The target is the UPF0235 protein SAMN02745702_02688 from Desulfovibrionaceae.

Target sequence: MPLPEYAKQHDSEHWTLDVWVQPGAKKSQVEGLHDGCLKIRLMAPAVENKANKALVAFIAKELSLKKNKVQIFRGEKNRRKTVMVEAGAEPSWPV

Starting nanobody (VHH), numbered sequentially along the chain: QVQLQESGGGLVQPGGSLRLSCAASGTTLKNSFLGWYRQAPGKERELVASISDGSSTAYAESVEGRFTISRDNVKNTLYLQMNSLKPEDTAMYYCRDFDRESWGQGTQVTVSS

Structure prediction before any mutation:
Amino acid sequence: MPLPEYAKQHDSEHWTLDVWVQPGAKKSQVEGLHDGCLKIRLMAPAVENKANKALVAFIAKELSLKKNKVQIFRGEKNRRKTVMVEAGAEPSWPV
Amino acid sequence: QVQLQESGGGLVQPGGSLRLSCAASGTTLKNSFLGWYRQAPGKERELVASISDGSSTAYAESVEGRFTISRDNVKNTLYLQMNSLKPEDTAMYYCRDFDRESWGQGTQVTVSS
């Protein structure tokens, strides 16, 4: 099956997602695509540590993974981030 | 043209230590998402350690607390410090640049008494 434009598989248990994060939202939600990235509005202040922690929790919930299986590996200080996930099977992609 | 060259493997007794190196040419590792994989005979390659462009690190549960990944941007080299080695750590170890989907040729680590 083809992966979404924002997702790439690196081995049998690891995928990355390119995400575009907009903090300061009233609720966290997937908002479609932005420039090939999964656009996420995040209910968190625009403070790096809090926004990143909220992003990890949100993605873990969306993909039904434990939080320790989700880590930001690129762009920790940028809106555009790359997130790696570890899973036993291909995740169910939000869009 | 990006090339990755691993070194530092060898034969070591259980409890011993080794430091693997991965030298890069044709690119800088400074902004790269990098990792170390290993492959034991008859098994799939597995990711054992990774380091983000911001130098955040992650480890497989089987090596956490014993292995340390690091990057030297001046020498353009990725390292894996392996301590408290066990026979189950015996494998060919590969450096990977996730951004360029590049692999090195590997360096053998053998842990045997």
């Amino acid at each position: 099956m083809p992966l979404p434009e924002y997702a790439k598989q690196h081995d049998s248990e690891h995928w990355t997602l390119d995400v575009w994060v907009q903090p300061g939202a009233k609720k966290s939600q997937v908002e479609g695509l932005h420039d090939g990235c999964l656009k996420i509005r995040l209910m968190a202040p625009a403070v790096e540590n809090k926004a990143n922690k909220a992003l990890v929790a949100f993605i873990a919930k969306e993909l039904s993974l434990k939080k320790n299986k989700v880590q930001i590996f690129r762009g920790e200080k940028n809106r555009r981030k790359t997130v790696m996930v570890e899973a036993g099977a291909e995740p169910s992609w939000p869009v | 043209q990006v090339q990755l060259q691993e070194s530092g493997g060898g034969l070591v007794q259980p409890g011993g230590s080794l430091r693997l190196s991965c030298a890069a040419s044709g690119t800088t590792l400074k902004n790269s998402f990098l990792g170390w994989y290993r492959q034991a005979p008859g098994k799939e390659r597995e990711l054992v350690a990774s380091i983000s462009d911001g130098s955040s690190t992650a480890y497989a549960e089987s090596v956490e607390g014993r292995f340390t990944i690091s990057r030297d941007n001046v020498k353009n080299t990725l390292y894996l410090q392996m301590n408290s080695l066990k026979p189950e750590d015996t494998a060919m170890y590969y450096c990977r640049d996730f951004d360029r989907e590049s692999w090195g040729q590997g360096t053998q680590v053998t842990v045997s008494s």

All structures and effects on binding described here are computed predictions, not measurements.

Trial 1 makes the edit F33I in the binder's CDR1, and predicted affinity rises sharply. Phe33 rests against the target's Phe73, whereas Ile33 touches that ring and also the target's Arg74 and Thr82. A compact, branched side chain seems to fit this patch of β-strands better than a flat ring does. The design with Ile33 becomes the template, on which further edits are made.

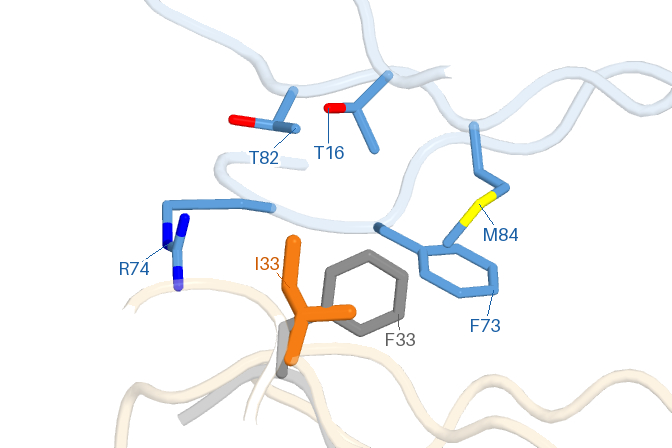
F33I beside the target's Phe73, Arg74 and Thr82, with the old side chain in gray, the new one in orange and target residues in blue. Dashes in these pictures mark polar contacts in a single prediction; the description keeps to bonds found in a majority of the models.

Trial 2, S56P in CDR2, comes out far behind the template in the prediction. Ser56 hydrogen-bonds to the target's Glu76, while proline finds no lasting partner. Although new contacts form elsewhere, the binder's Ser52 and Asp53 lose their hold on the target's Phe73, including a bond between the backbones. Proline's rigid ring probably reshapes the loop.

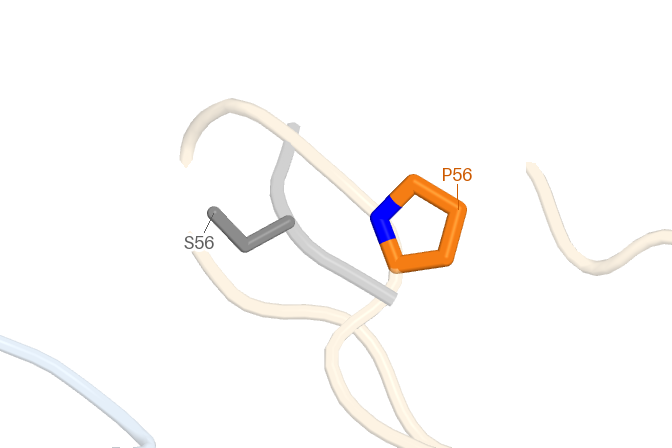
S56P, with the old binder laid onto the new pose and no target residue close enough to be drawn.

In trial 3, the CDR2 edit A58Q is predicted to impair binding. Ala58 only grazes the target's Gln71 and Phe73. Glutamine settles against Gln71, and the binder's Asp53 gains a salt bridge to the target's Arg74. These apparent gains do not explain the result, and Ala58 stays.

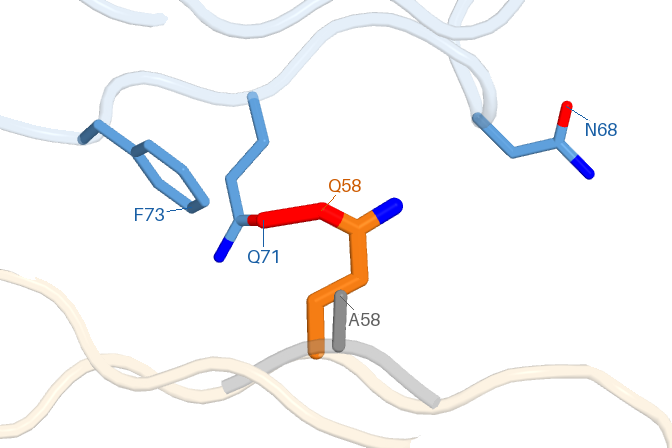
A58Q near the target's Asn68, Gln71 and Phe73.

Trial 4 introduces D53N in CDR2, and predicted affinity falls. Like aspartate, asparagine pairs its backbone with that of the target's Phe73 and lies against Arg74, but it drops the hydrogen bond to the backbone of Gly75. The salt bridge from the binder's Glu101 to the target's Lys8 also goes. A negative charge may suit this spot beside an arginine better than a neutral amide.

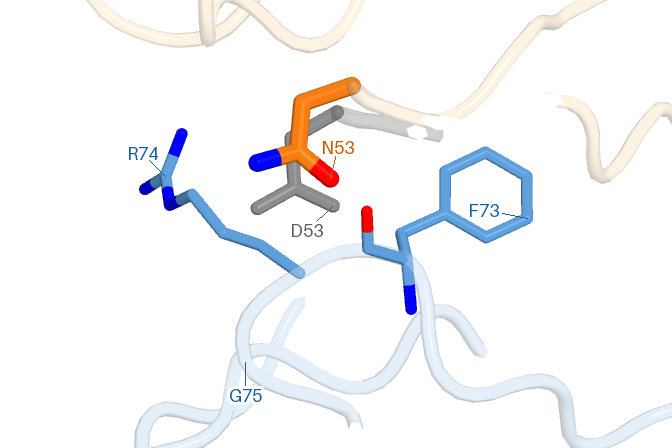
D53N alongside the target's Phe73, Arg74 and Gly75.

With I33Y in CDR1, trial 5 lands far behind in the prediction. Tyrosine meets the same target residues as isoleucine: Phe73, Arg74 and Thr82. However, backbone hydrogen bonds from the binder's Asn31 and Thr57 to the target's Arg74 and Gln71, respectively, disappear. The larger ring may hold the neighboring backbone away from its partners.

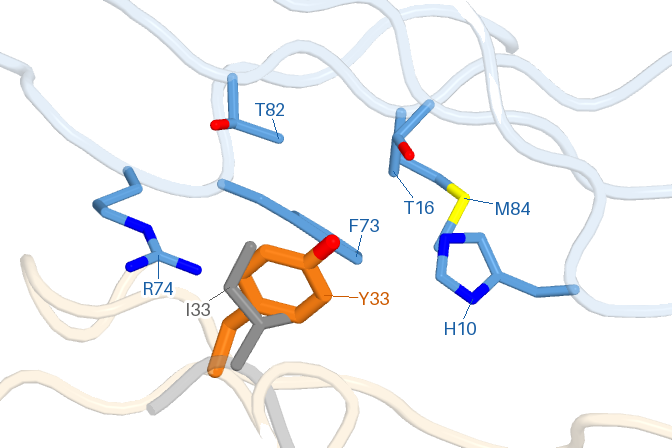
I33Y among target residues including Phe73, Arg74 and Thr82.

Trial 6 adds a methyl group in CDR2 through S50T, which lowers predicted affinity. Both side chains touch the target's Phe73. The binder gains the salt bridge from Asp53 to the target's Arg74 but loses the bond from Thr57 to the target's Gln71, suggesting that even a little extra bulk shifts how CDR2 sits.

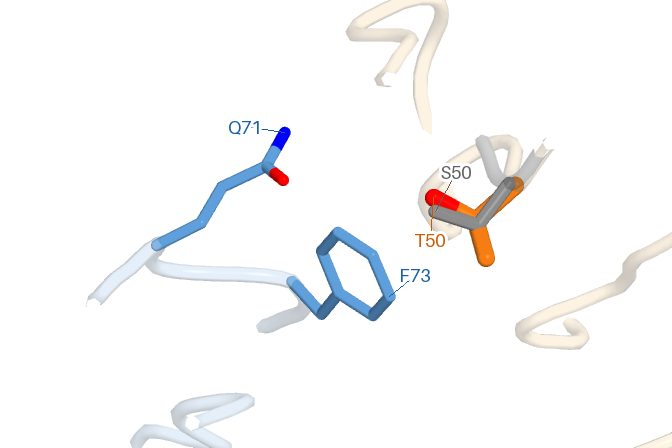
S50T next to the target's Gln71 and Phe73.

The edit in trial 7, S52D in CDR2, is predicted to impair binding severely. Ser52 lies against the target's Phe73, but with aspartate the binder cannot be placed reliably, so its new contacts are unknown. One plausible cause is the cost of burying a larger, charged group against an aromatic ring.

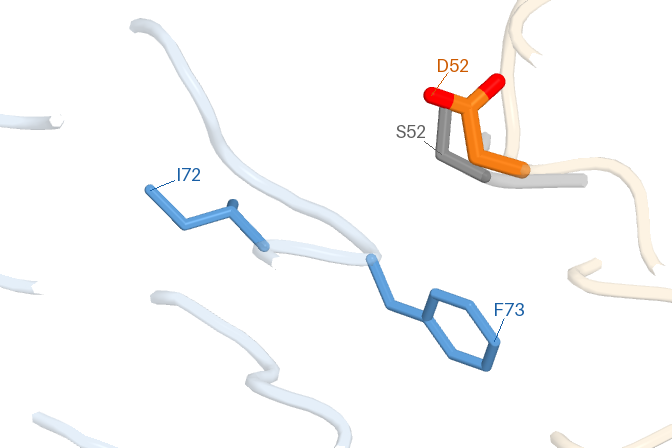
S52D with the target's Ile72 and Phe73.

Trial 8 puts aspartate at a nearby CDR2 position with S50D, and predicted affinity falls steeply. Asp50 keeps serine's contact with the target's Phe73 and adds a hydrogen bond to Gln71, while the binder's Thr57 loses its own bond to that glutamine. Contacts gained elsewhere do not compensate. As with threonine, space may be short, and stripping water from a carboxylate would add to the cost.

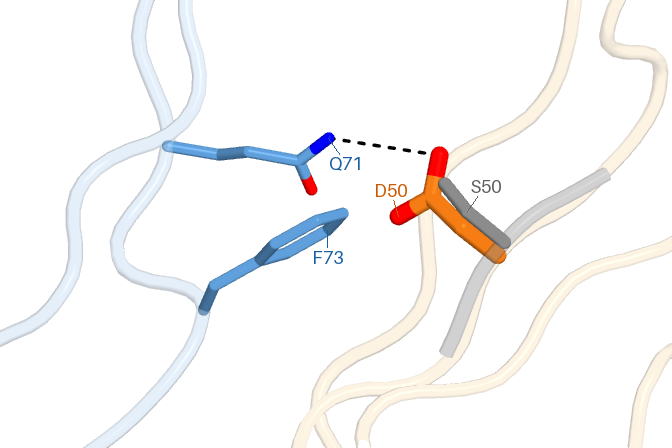
S50D beside the target's Gln71 and Phe73.

In trial 9, S56E in CDR2 comes out behind in the prediction. Serine's hydrogen bond to the target's Glu76 gives way to two negative charges close together, which probably repel. The bond from the binder's Thr57 to the target's Gln71 is lost too, though Asp53 forms its salt bridge with the target's Arg74.

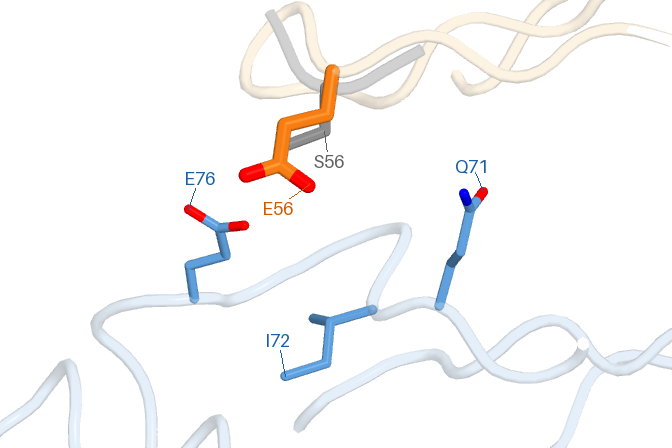
S56E near the target's Gln71, Ile72 and Glu76.

Trial 10, S52L in CDR2, brings a large fall in predicted affinity. Leucine retains serine's contact with the target's Phe73 and extends to Gln71, and the binder's Phe98 now reaches Phe73 as well. The contacts alone do not account for the loss, but together with S52D it suggests that position 52 has little room for anything larger than serine.

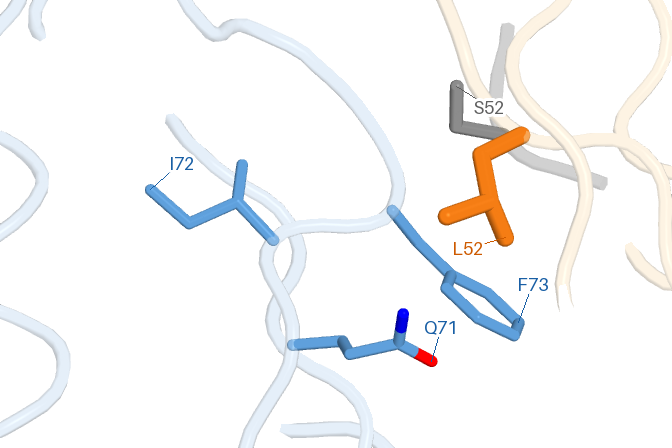
S52L with the target's Gln71, Ile72 and Phe73.

Trial 11 makes the CDR2 edit S56F and is predicted to impair binding. The ring leans on the target's Gln71, but serine's hydrogen bond to the target's Glu76 is gone, as is the bond between the binder's Thr57 and Gln71. Nonpolar contact appears to be a poor exchange for these polar links.

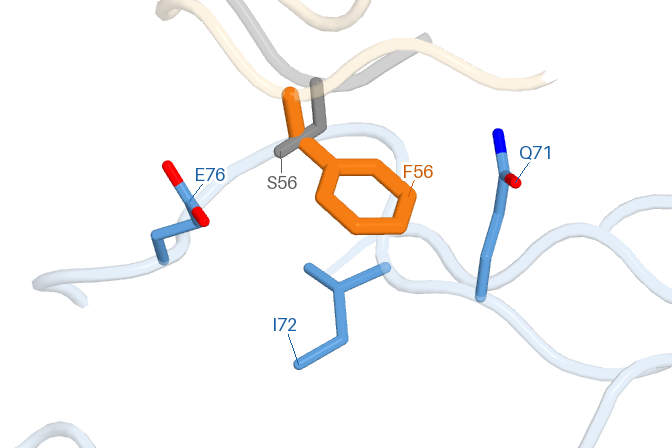
S56F alongside the target's Gln71, Ile72 and Glu76.

In trial 12, I33W in CDR1 sends predicted affinity far down. Tryptophan keeps isoleucine's contacts with the target's Phe73 and Thr82 and spreads to His10, Thr16 and Met84, but leaves Arg74. Every aromatic residue tried here trails isoleucine, so shape probably matters more than the area covered.

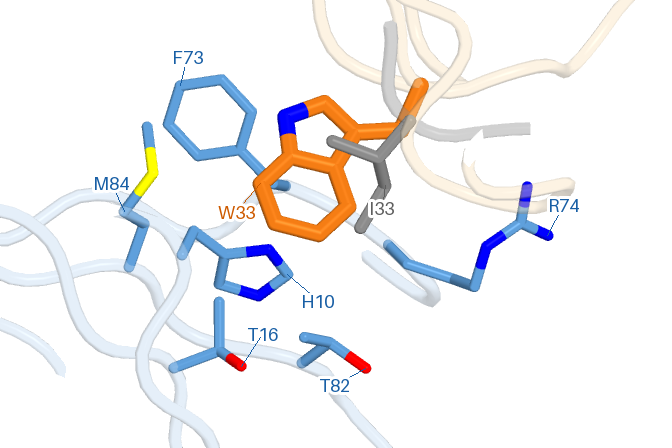
I33W among the target's His10, Thr16, Phe73, Arg74, Thr82 and Met84.

Trial 13 moves to CDR3 with F98T, which comes out far behind in the prediction. Phe98 nestles against the target's His10 and Met84, whereas the threonine variant yields no trustworthy arrangement of the complex. A short, polar side chain presumably cannot replace the broad surface that the ring offers to histidine and methionine. The template still carries only F33I.

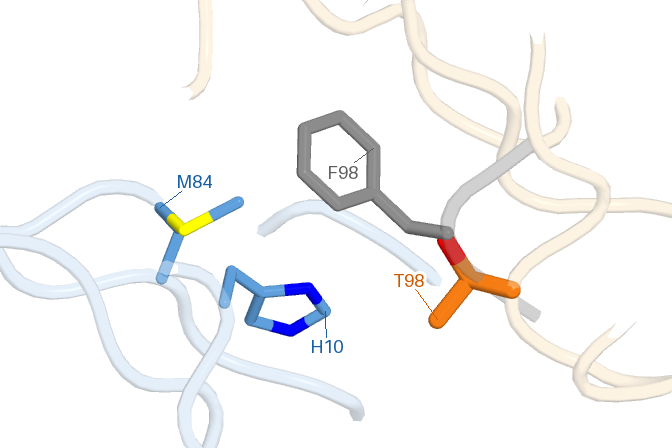
F98T next to the target's His10 and Met84.

Trial 14 lengthens a CDR2 side chain with D53E and is predicted to improve binding. Glu53 preserves aspartate's hydrogen bonds to the backbone of the target's Phe73 and Gly75, still lies along Arg74, and adds a salt bridge to it. The longer reach may place the charge more comfortably, although Asp53 forms this bridge in several losing variants, so the bridge alone is no guarantee. The binder's Ile33 and Thr57 lose contacts with the target's Thr82 and Gln71, respectively. Glu53 joins Ile33 in the template.

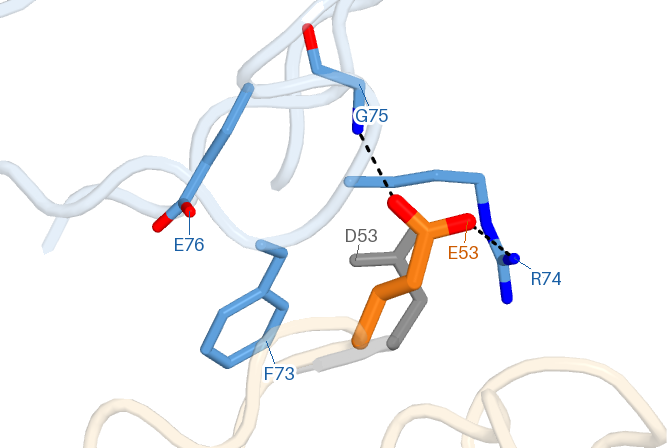
D53E beside the target's Phe73, Arg74, Gly75 and Glu76.

In trial 15, I33Q in CDR1 falls behind the new template in the prediction. Glutamine touches the target's Phe73 and Arg74 just as isoleucine does, so the contacts offer no explanation. A flexible, polar side chain may simply be less suited to lying against the ring than a branched hydrocarbon is.

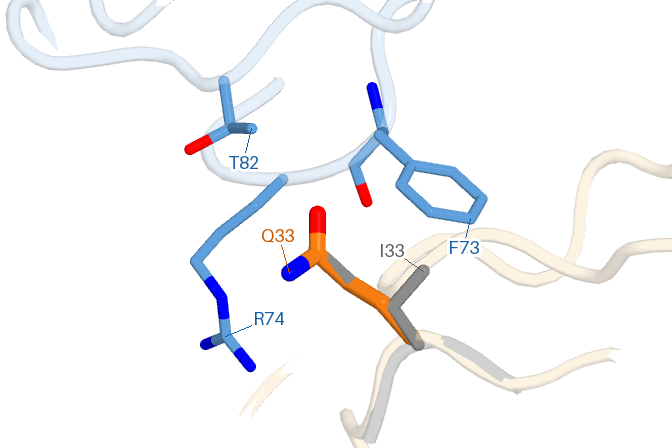
I33Q near the target's Phe73, Arg74 and Thr82.

Trial 16 introduces D99Y in CDR3, and predicted affinity drops sharply. Asp99 forms a salt bridge with the target's Arg74, which neutral tyrosine cannot make. The variant's position on the target is too uncertain to interpret, so the lost charge, the added bulk or both could be responsible.

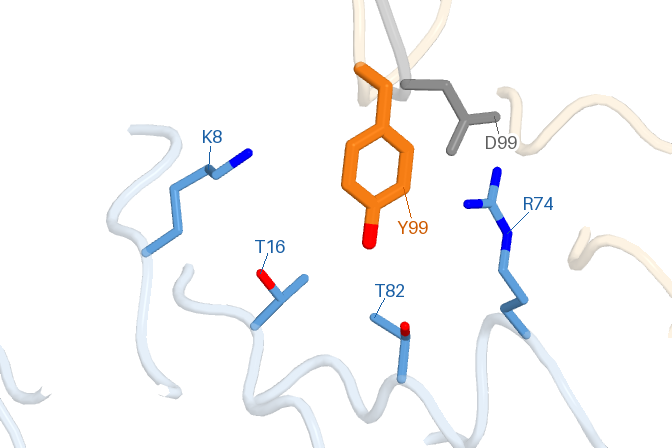
D99Y with the target's Lys8, Thr16, Arg74 and Thr82.

With S52G in CDR2, trial 17 comes out ahead in the prediction. Glycine only brushes the target's Phe73, where serine makes fuller contact. However, the binder's Ser56 now touches that ring and hydrogen-bonds to the backbone of the target's Ile72, and Ile33 regains the target's Thr82. Removing the side chain may let the loop settle closer. This apparently outweighs losing the binder's Glu53 salt bridge and a hydrogen bond from its Glu44 to the target's Ser12. Gly52 is carried into the template.

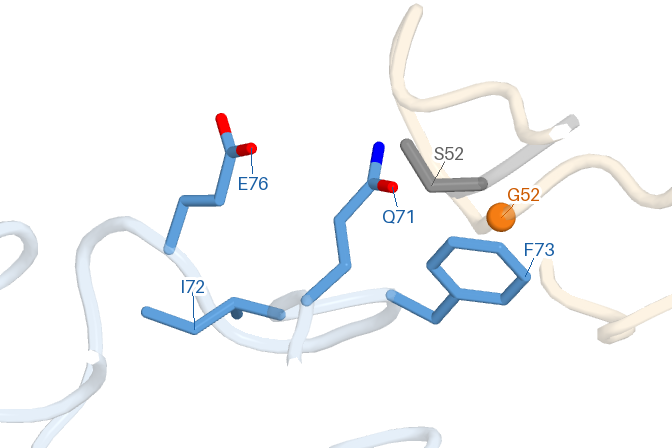
S52G alongside the target's Gln71, Ile72, Phe73 and Glu76.

Trial 18 repeats I33Y in CDR1 on this template, and it is again predicted to impair binding greatly. Tyrosine keeps isoleucine's contacts with the target's Phe73 and Thr82 but not Arg74. Hydrogen bonds around the target's Gln71 rearrange, and the binder's Ser56 parts from the target's Phe73 and Glu76. The altered CDR2 does not seem to make room for a ring at position 33, and isoleucine stays.

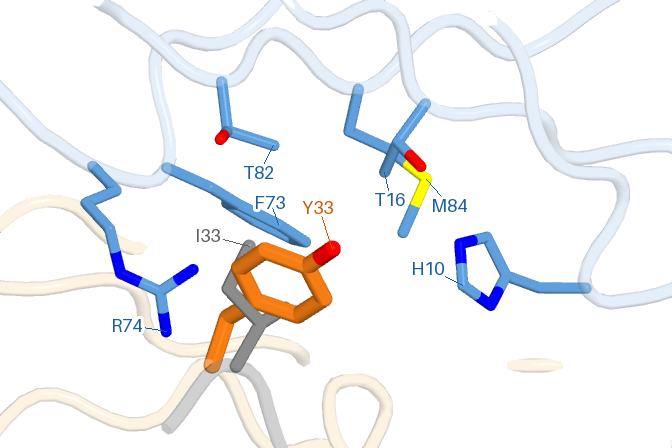
I33Y among target residues including Phe73, Arg74, Thr82 and Met84.

The best design combines F33I, S52G and D53E. It comes out far ahead of the starting nanobody in the prediction, and its interface is modelled with confidence.

Final sequence: QVQLQESGGGLVQPGGSLRLSCAASGTTLKNSILGWYRQAPGKERELVASIGEGSSTAYAESVEGRFTISRDNVKNTLYLQMNSLKPEDTAMYYCRDFDRESWGQGTQVTVSS

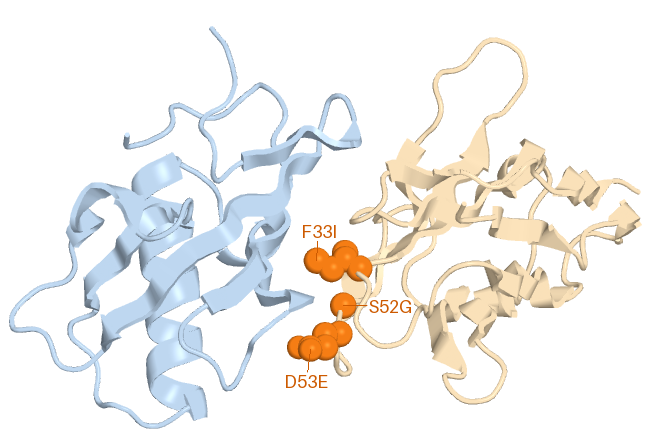
The whole final complex, with the target in pale blue, the binder in pale orange and the side chains that differ from the start as orange spheres.

The predictions favor a binder that fits closely along the target strand running from Gln71 to Arg74. At binder position 33 they prefer a compact, branched hydrophobic residue, with isoleucine touching the target's Phe73, Arg74 and Thr82. Around Phe73 they prefer small CDR2 residues: Ser50, Gly52, Ala58 and Ser56, the last of which also hydrogen-bonds to the target's Ile72 and Glu76. Backbone hydrogen bonds from the binder's Asn31, Glu53 and Thr57 tie it to the same strand.

Near the target's Arg74, acidic binder residues are favored, with Glu53 lying along the arginine and Asp99 supplying the salt bridge. The binder's aromatic Phe98 covers the target's His10 and Met84. Its framework residues Tyr37 and Leu47 meet the target's Asp11 and His14, respectively, though no trial tests them.

The predictions argue against aromatic residues or glutamine at binder position 33, added bulk or negative charge at 50, 52 and 56, proline at 56 and glutamine at 58. They also disfavor giving up the acids at 53 and 99 or the ring at 98. On this surface, a larger side chain that touches more of the target often has lower predicted affinity than a small one that appears to let the backbones meet.